The target was a bacterial DUF4143 domain-containing protein. Its site combined a helical region, where glutamates lay beside hydrophobic residues, with the C-terminal strand.

Target sequence: MNLSQRSVLRLREEGYLVENVEKYNAFTKRRNDLFGVIDLLAIGPKETVAVQVTSKGNMSSRIKKIEESENLPLMLGAGWRILVHGWFKEKNRWQVKEFEF

Starting nanobody sequence: QVQLQESGGGLVQPGGSLRLSCSASGSISSLLFMGWYRQALGKQRELVANIWDSGKTLYIDSVKGRFTISRDNAKNMVYLQMNSLKPEDTAVYFCNALGKPSEDALKTDEYWGQGTQVTVSS

Predicted starting complex, target first:
């Protein structure tokens, strides 16, 4: 199970409708994050949550990428919650650290 | 904690200019960005302009070339120079800021001012 799938399951257990919004672009043969920074979109009854999924060791790099994004003020202004999930294994169990903008 | 206070709103004729100011109660070096939003009567609040601690700026298309955002770190101020004002610019203008992420924080904080009215009418 990859890290994105782990975040999907966690968010669905919390009651969200979740989609992976990282898309393959056939013209460039690359996977692109939504708005350059978002892997998952999670819809709840009263909120939209956008999630970048990474390892705990890469969280600081991903947080910095998001803070420099021109899209961040627009997403926050639209009322989106913006999260970074940092997955890691401890005593053979998967754990996640969560940061919210 | 940061508290934001706007000033400089008022009544102006079409084609006129206003300069909005936002003072911060703490150092703006602790902020990732500051910006301006506006809310016209009966409408949703919308971003107008943003300025990052790096000096990078962002403007929505309807204000590009007419509005200029700037900052003065020594005075803990952010400004919005509004030129060539149109009736469509009539709104309450809010100052907004986002705190810098820290290594040990689980969340960064968002700050809002109380707003200042700008009215553009003949």
């Amino acid at each position: 199970m990859n890290l994105s799938q782990r975040s999907v399951l966690r968010l669905r257990e919390e009651g969200y409708l979740v989609e992976n919004v990282e898309k393959y672009n056939a013209f460039t043969k690359r996977r692109n994050d939504l708005f350059g920074v978002i892997d998952l979109l999670a819809i709840g009854p009263k909120e939209t949550v956008a999630v970048q999924v990474t390892s705990k060791g890469n969280m600081s790099s991903r947080i910095k990428k998001i803070e420099e994004s021109e899209n961040l003020p627009l997403m926050l202004g639209a009322g989106w919650r913006i999260l970074v999930h940092g997955w890691f294994k401890e005593k053979n169990r998967w754990q996640v650290k969560e940061f919210e903008f | 904690q940061v508290q934001l206070q706007e000033s400089g709103g008022g009544l102006v004729q079409p084609g006129g200019s206003l300069r909005l100011s936002c003072s911060a109660s703490g150092s703006i070096s602790s902020l990732l960005f500051m910006g301006w939003y506006r809310q016209a009567l009966g409408k949703q609040r919308e971003l107008v302009a943003n300025i990052w601690d790096s000096g990078k700026t962002l403007y929505i298309d309807s204000v590009k070339g007419r509005f200029t955002i700037s900052r003065d770190n020594a005075k803990n101020m952010v400004y919005l120079q509004m030129n060539s004002l149109k009736p469509e610019d009539t709104a309450v203008y809010f100052c907004n800021a986002l705190g810098k992420p820290s290594e040990d924080a689980l969340k960064t904080d968002e700050y809002w001012g109380q707003g200042t009215q700008v009215t553009v009418s003949s």

All structures and outcomes described here were computed from a model and remain unverified by experiment. Numbering runs sequentially along each chain, not by an antibody scheme, and every substitution was in the binder.

Initially, the binder's CDR1, CDR2 and framework gathered around target Pro73 and the nearby glutamates, while CDR3 formed backbone hydrogen bonds with target Glu100. Each trial modified the best design so far, the incumbent, and was judged against it.

Trial 1 was p.Leu58Lys + p.Pro101Tyr + p.Thr108Val. Leu58 in CDR2 had grazed target Glu70. In CDR3, Pro101 and Thr108 had shared target Phe99 and Phe101, with the proline also reaching Ile63 and Glu67. The combination was predicted to be very harmful, and no reliable pose emerged. Tyrosine may have crowded the proline's niche, although its effect was not isolated.

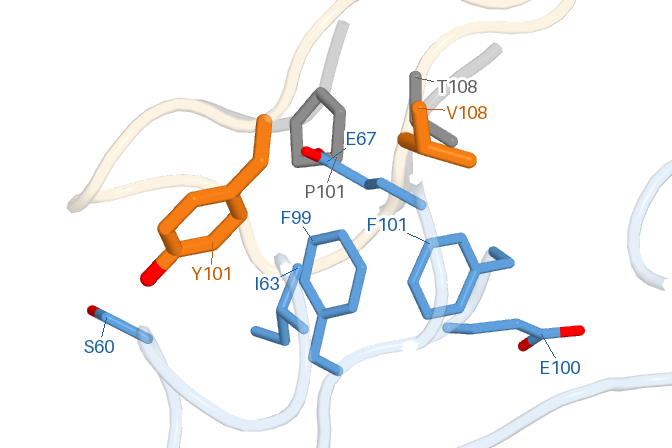
Substitutions p.Pro101Tyr + p.Thr108Val, with old side chains gray, new ones orange, and target residues including Ile63, Phe99 and Phe101 blue. Throughout, dashed lines are the polar contacts of just the one model drawn; the text goes by what most predictions agree on, which may be fewer bonds.

Trial 2 introduced p.Asn50Asp + p.Trp52Tyr + p.Pro101Asn, changing the same proline and two CDR2 residues that rested on target Pro73. Trp52 had also touched target Glu70 and hydrogen-bonded to the Glu67 backbone. These changes were predicted to impair binding severely. The binder could not be placed with confidence, perhaps partly because aspartate brought negative charge toward an acidic surface.

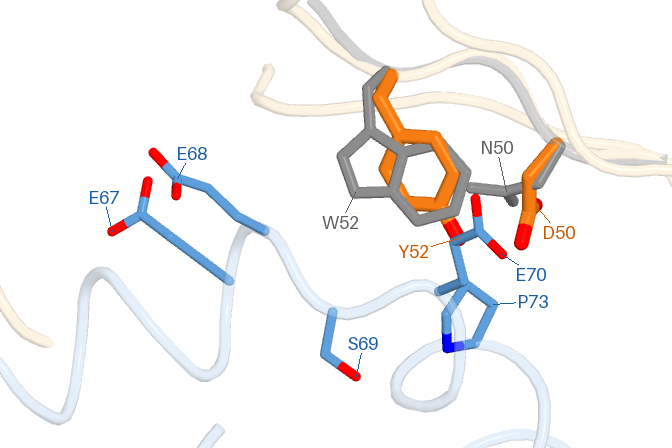
Substitutions p.Asn50Asp + p.Trp52Tyr, overlaid on the earlier pose near target Glu67, Glu70 and Pro73.

Trial 3 altered CDR3 with p.Glu103Gly + p.Asp109Pro + p.Glu110Leu. Glu103 had brushed target Lys97, Glu110 had brushed target Leu76, and Asp109 had lacked a steady partner. The set was computed to be favorable and became the incumbent. The new residues added no firm contacts, although binder Leu58 now lay against target Glu70. Removing three carboxylates plausibly eased repulsion from the acidic site.

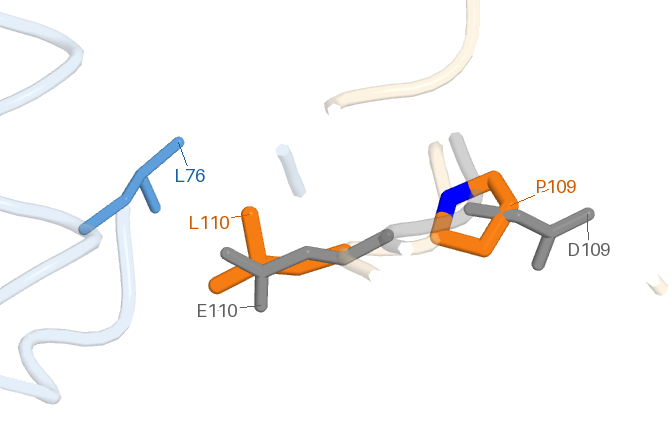
Substitutions p.Asp109Pro + p.Glu110Leu beside target Leu76.

Trial 4 made p.Trp52Phe alone, replacing the indole that covered target Glu70 and Pro73 and bonded to the Glu67 backbone. It was predicted to be very harmful. No dependable pose remained, suggesting that this incumbent relied on the larger ring or its hydrogen bond, which phenylalanine cannot donate.

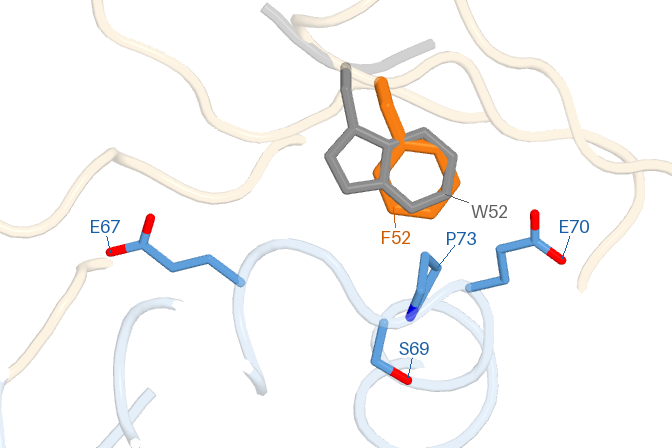
Substitution p.Trp52Phe with target Glu67, Ser69, Glu70 and Pro73.

Trial 5 replaced the same indole through p.Trp52Arg. This was predicted to impair binding, and tryptophan stayed. Arginine hydrogen-bonded to the backbones of target Glu67 and Ser69, and binder Lys56 traded its backbone bond with target Glu68 for a salt bridge with Glu70. These polar gains apparently could not repay the lost packing on target Glu70 and Pro73.

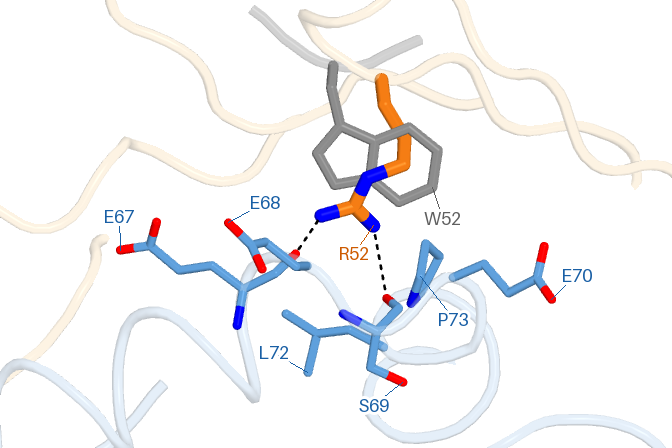
Substitution p.Trp52Arg with target Glu67, Ser69 and Pro73.

Trial 6 combined p.Leu32Ala + p.Trp52Phe + p.Thr108Tyr. Leu32 in CDR1 had leaned on target Glu67, Trp52 on target Glu70 and Pro73, and Thr108 on target Phe99 and Phe101. Predicted to improve binding, all three were carried forward.

Tyr108 kept the threonine's contacts and took over target Ile63 and Glu67 from binder Pro101. Phe52 met target Ser69 and Pro73, while binder Lys56 formed a salt bridge with target Glu70. The tyrosine's reach may have helped, with alanine making room, but neither was tested alone. Notably, a substitution that had failed by itself was accommodated in new company.

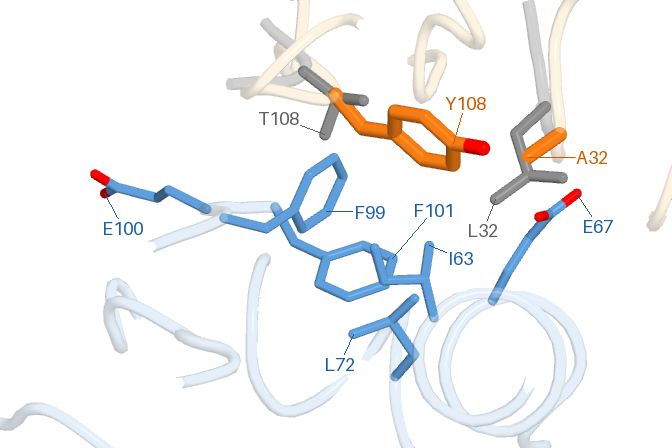
Substitutions p.Leu32Ala + p.Thr108Tyr among target Ile63, Glu67, Phe99 and Phe101.

Trial 7 was p.Ala32Gly + p.Phe33Leu + p.Leu106His. In CDR1, Ala32 had touched target Glu67, and Phe33 had covered target Leu72, Pro73 and Leu76. Leu106 in CDR3 had contacted target Lys97 and the Glu100 backbone. The result was computed to be strongly unfavorable, with no trustworthy pose. Losing the ring over the hydrophobic patch was one plausible cause.

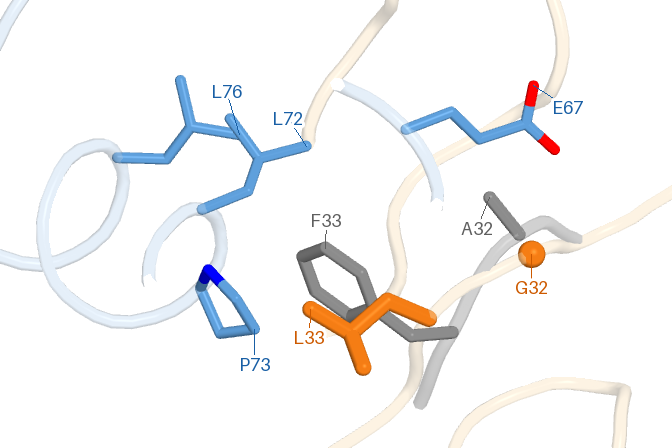
Substitutions p.Ala32Gly + p.Phe33Leu, overlaid on the earlier pose near target Glu67, Leu72, Pro73 and Leu76.

Trial 8 tested p.Leu31Phe at a CDR1 position without a lasting target contact. It was predicted to be helpful and entered the incumbent. Phe31 found no steady partner either. Binder Phe52 gained packing on target Glu70, while binder Ala32 and Tyr37 eased away from target Glu67 and Gly77, respectively. These shifts did not clearly explain the gain.

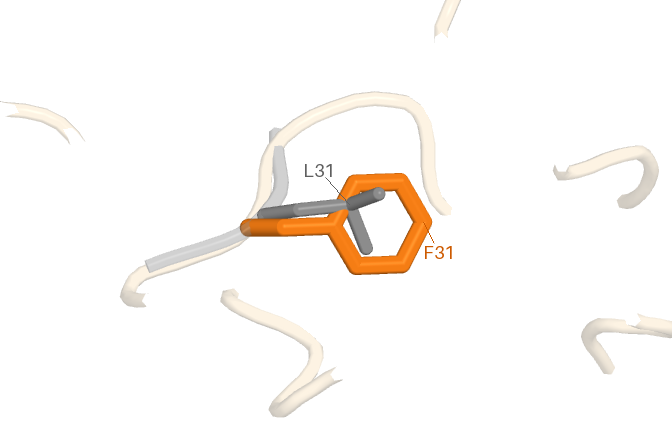
Substitution p.Leu31Phe, with no target residue near enough to draw.

Trial 9 changed CDR2 through p.Asn50Trp + p.Phe52Arg + p.Lys56Asn. Asn50 and Phe52 had shared target Pro73, the ring also spanning Glu68 to Glu70, and Lys56 had paired with target Glu70. The trio was predicted to impair binding greatly. Trp50 still met target Pro73, but Arg52 engaged only target Glu68, and Asn56 held nothing steadily. Losing both the salt bridge and the ring's packing probably contributed.

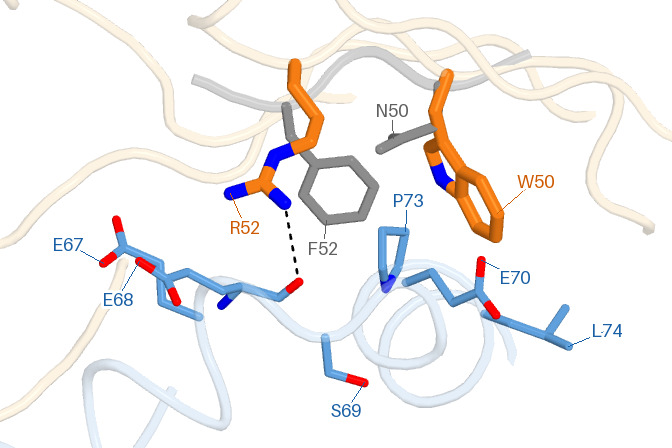
Substitutions p.Asn50Trp + p.Phe52Arg near target Glu68, Glu70 and Pro73.

Trial 10 introduced p.Ala32Arg + p.Lys56Asn + p.Tyr108Arg. Ala32 had skimmed target Glu67, and Lys56 had bridged to target Glu70. Tyr108 had nestled among target Ile63, Phe99 and Phe101, hydrogen-bonding to Glu67. The variant was computed to be highly unfavorable. It docked differently, with Arg32 and Arg108 bonding to the target's C-terminal backbone and Asn56 to target Glu67. The replaced side chains had presumably helped set the orientation.

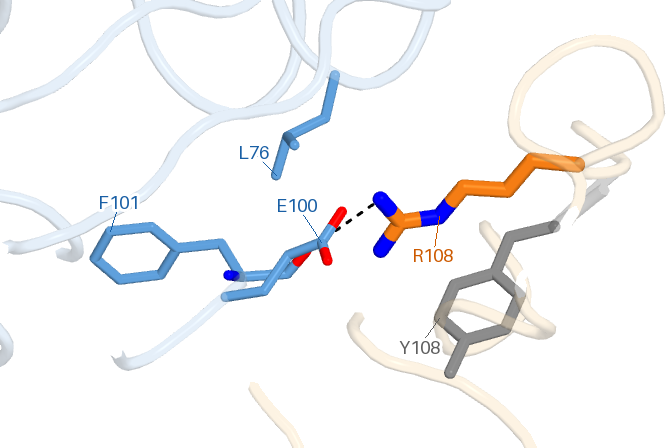
Substitution p.Tyr108Arg near target Leu76, Glu100 and Phe101, with the old binder overlaid on the new pose.

Trial 11 made p.Phe33Ala + p.Leu98Arg + p.Tyr108Phe. Phe33 and CDR3's Leu98 had both rested on target Leu76, while Tyr108 had bonded to target Glu67. Together they were predicted to be very harmful, leaving the pose uncertain. Stripping a ring from the hydrophobic patch while adding a charge could account for this, so the value of the tyrosine hydroxyl remained unknown.

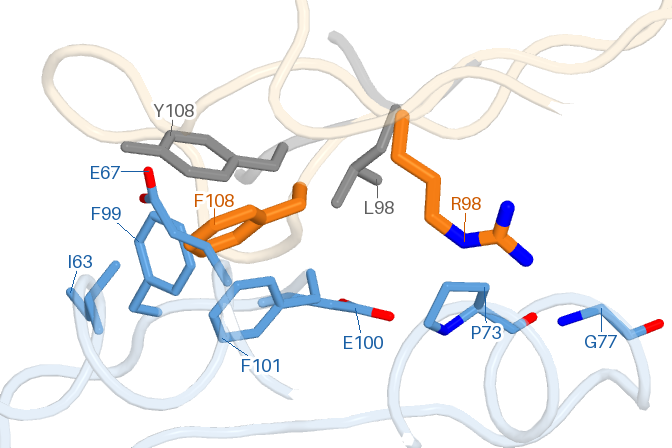
Substitutions p.Leu98Arg + p.Tyr108Phe, overlaid on the earlier pose near target Glu67, Pro73 and Phe101.

Trial 12 tested p.Ala105Val, where the CDR3 alanine had lightly touched target Phe99. It was predicted to be harmless but brought no clear gain, so alanine stayed. Valine made the same marginal contact, as might be expected at the rim of an interface.

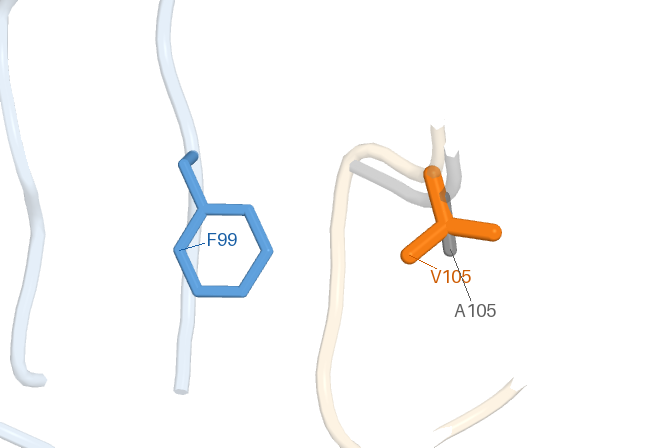
Substitution p.Ala105Val beside target Phe99.

Trial 13 combined p.Ala32Leu + p.Tyr108Thr + p.Leu110Arg, restoring two starting residues near target Glu67 and replacing a leucine that by now packed against target Leu76. This was predicted to impair binding sharply. Leu32 touched target Glu67 and Phe101, but Thr108 fell short of target Ile63 and Glu67, and Arg110 only grazed target Leu76. Framework Tyr37 also lost its hydrogen bond to target Pro73. Poorer coverage of both hydrophobic patches was a likely cause.

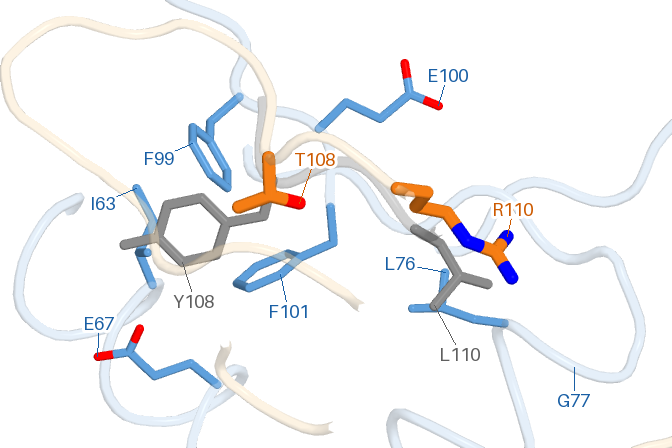
Substitutions p.Tyr108Thr + p.Leu110Arg with target Ile63, Glu67, Leu76 and Phe101.

Trial 14 was p.Leu58His + p.Leu98Phe + p.Ala105Tyr. The old residues had contacted target Glu70, Leu76 and, faintly, Phe99, respectively. The set was computed to be strongly unfavorable and yielded no convincing pose. The larger rings may not have fitted, but none could be blamed individually.

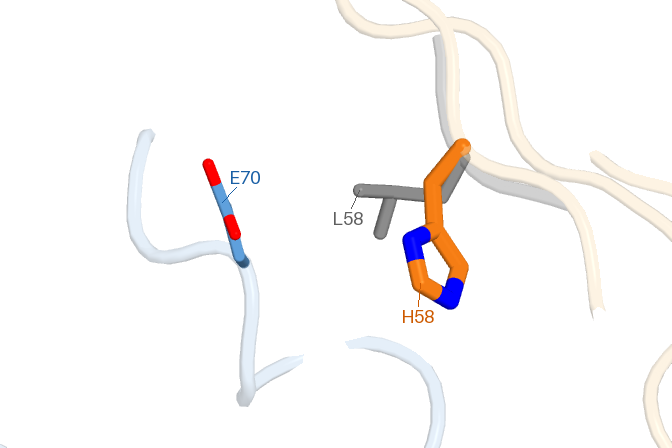
Substitution p.Leu58His, overlaid on the earlier pose beside target Glu70.

Trial 15 introduced p.Leu58Phe + p.Gly103Glu + p.Tyr108Val. Leu58 had lain against target Glu70, Gly103 had lacked a steady contact, and Tyr108 had spanned the target's helix and terminal strand. The changes were predicted to be very harmful. Phe58 lost target Glu70, and Val108 missed target Ile63 and Glu67. Binder Lys100 and Lys107 lost their respective salt bridges to target Glu67 and Glu100. Reduced packing and restored negative charge may both have mattered.

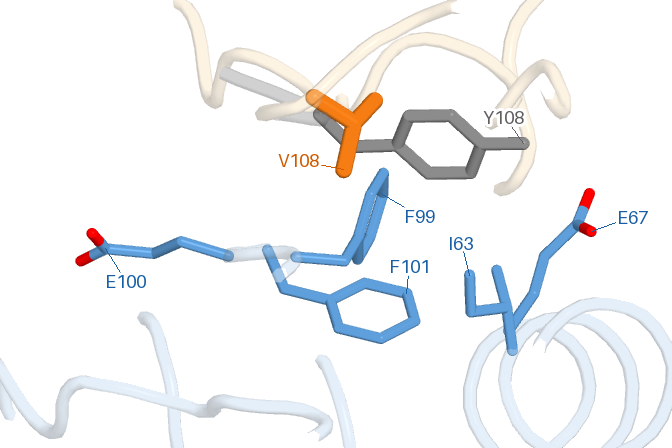
Substitution p.Tyr108Val among target Ile63, Glu67, Phe99 and Phe101.

Trial 16 made p.Phe33Tyr + p.Leu98Ile + p.Leu106Asn. Phe33 and Leu98 had covered the patch around target Leu76, and Leu106 had paired its backbone with target Glu100. The combination was predicted to impair binding severely, and no reliable pose was found. The patch may have been sensitive even to an added hydroxyl or altered branching, although asparagine could also have disturbed CDR3.

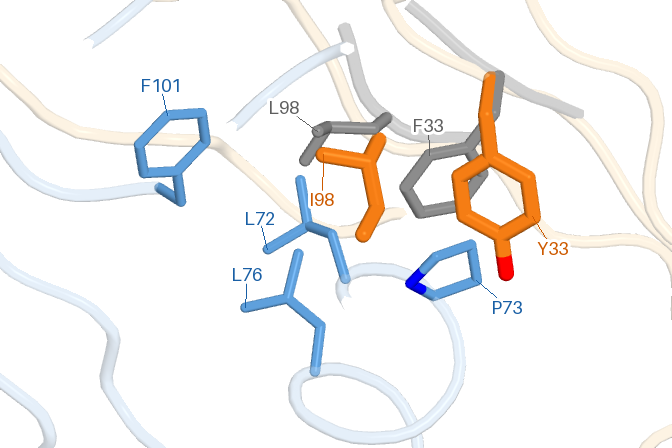
Substitutions p.Phe33Tyr + p.Leu98Ile, overlaid on the earlier pose near target Leu72, Pro73 and Leu76.

The best design overall was the incumbent from trial 8, carrying p.Leu31Phe + p.Leu32Ala + p.Trp52Phe + p.Glu103Gly + p.Thr108Tyr + p.Asp109Pro + p.Glu110Leu. It was computed to be far more favorable than the start, with a confidently modelled interface.

Final nanobody sequence: QVQLQESGGGLVQPGGSLRLSCSASGSISSFAFMGWYRQALGKQRELVANIFDSGKTLYIDSVKGRFTISRDNAKNMVYLQMNSLKPEDTAVYFCNALGKPSGDALKYPLYWGQGTQVTVSS

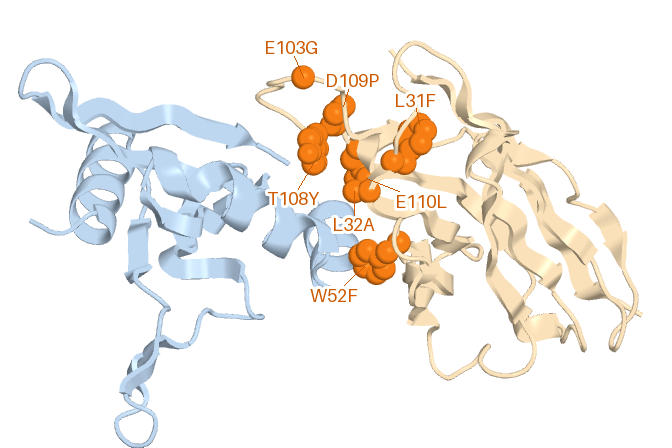
The final complex, with the target pale blue, the binder pale orange, and side chains that differ from the start as orange spheres.

The predictions favored a binder that covered two hydrophobic patches. On the first, binder Phe33, Phe52, Leu98 and Leu110 supplied nonpolar side chains around target Leu72, Pro73 and Leu76, supported by binder Asn50 and the Tyr37 hydrogen bond. On the second, binder Tyr108 reached from target Phe99 and Phe101 to Ile63 and Glu67, accompanied by a small residue at binder position 32. The backbones of binder residues 106 and 108 paired with target Glu100.

Around these patches, the predictions favored fewer acidic residues in CDR3 and lysines at binder positions 56, 100 and 107, facing target Glu70, Glu67 and Glu100. Binder Phe31 helped without a steady contact. Position 52 did best with an aromatic ring, though which ring worked depended on the other substitutions. The predictions disfavored variants that replaced binder Phe33, Lys56, Leu58, Leu98, Pro101 or Tyr108, or put arginine against the hydrophobic patches. Most of those warnings came from combined substitutions, so they apply more firmly to the combinations than to any single residue.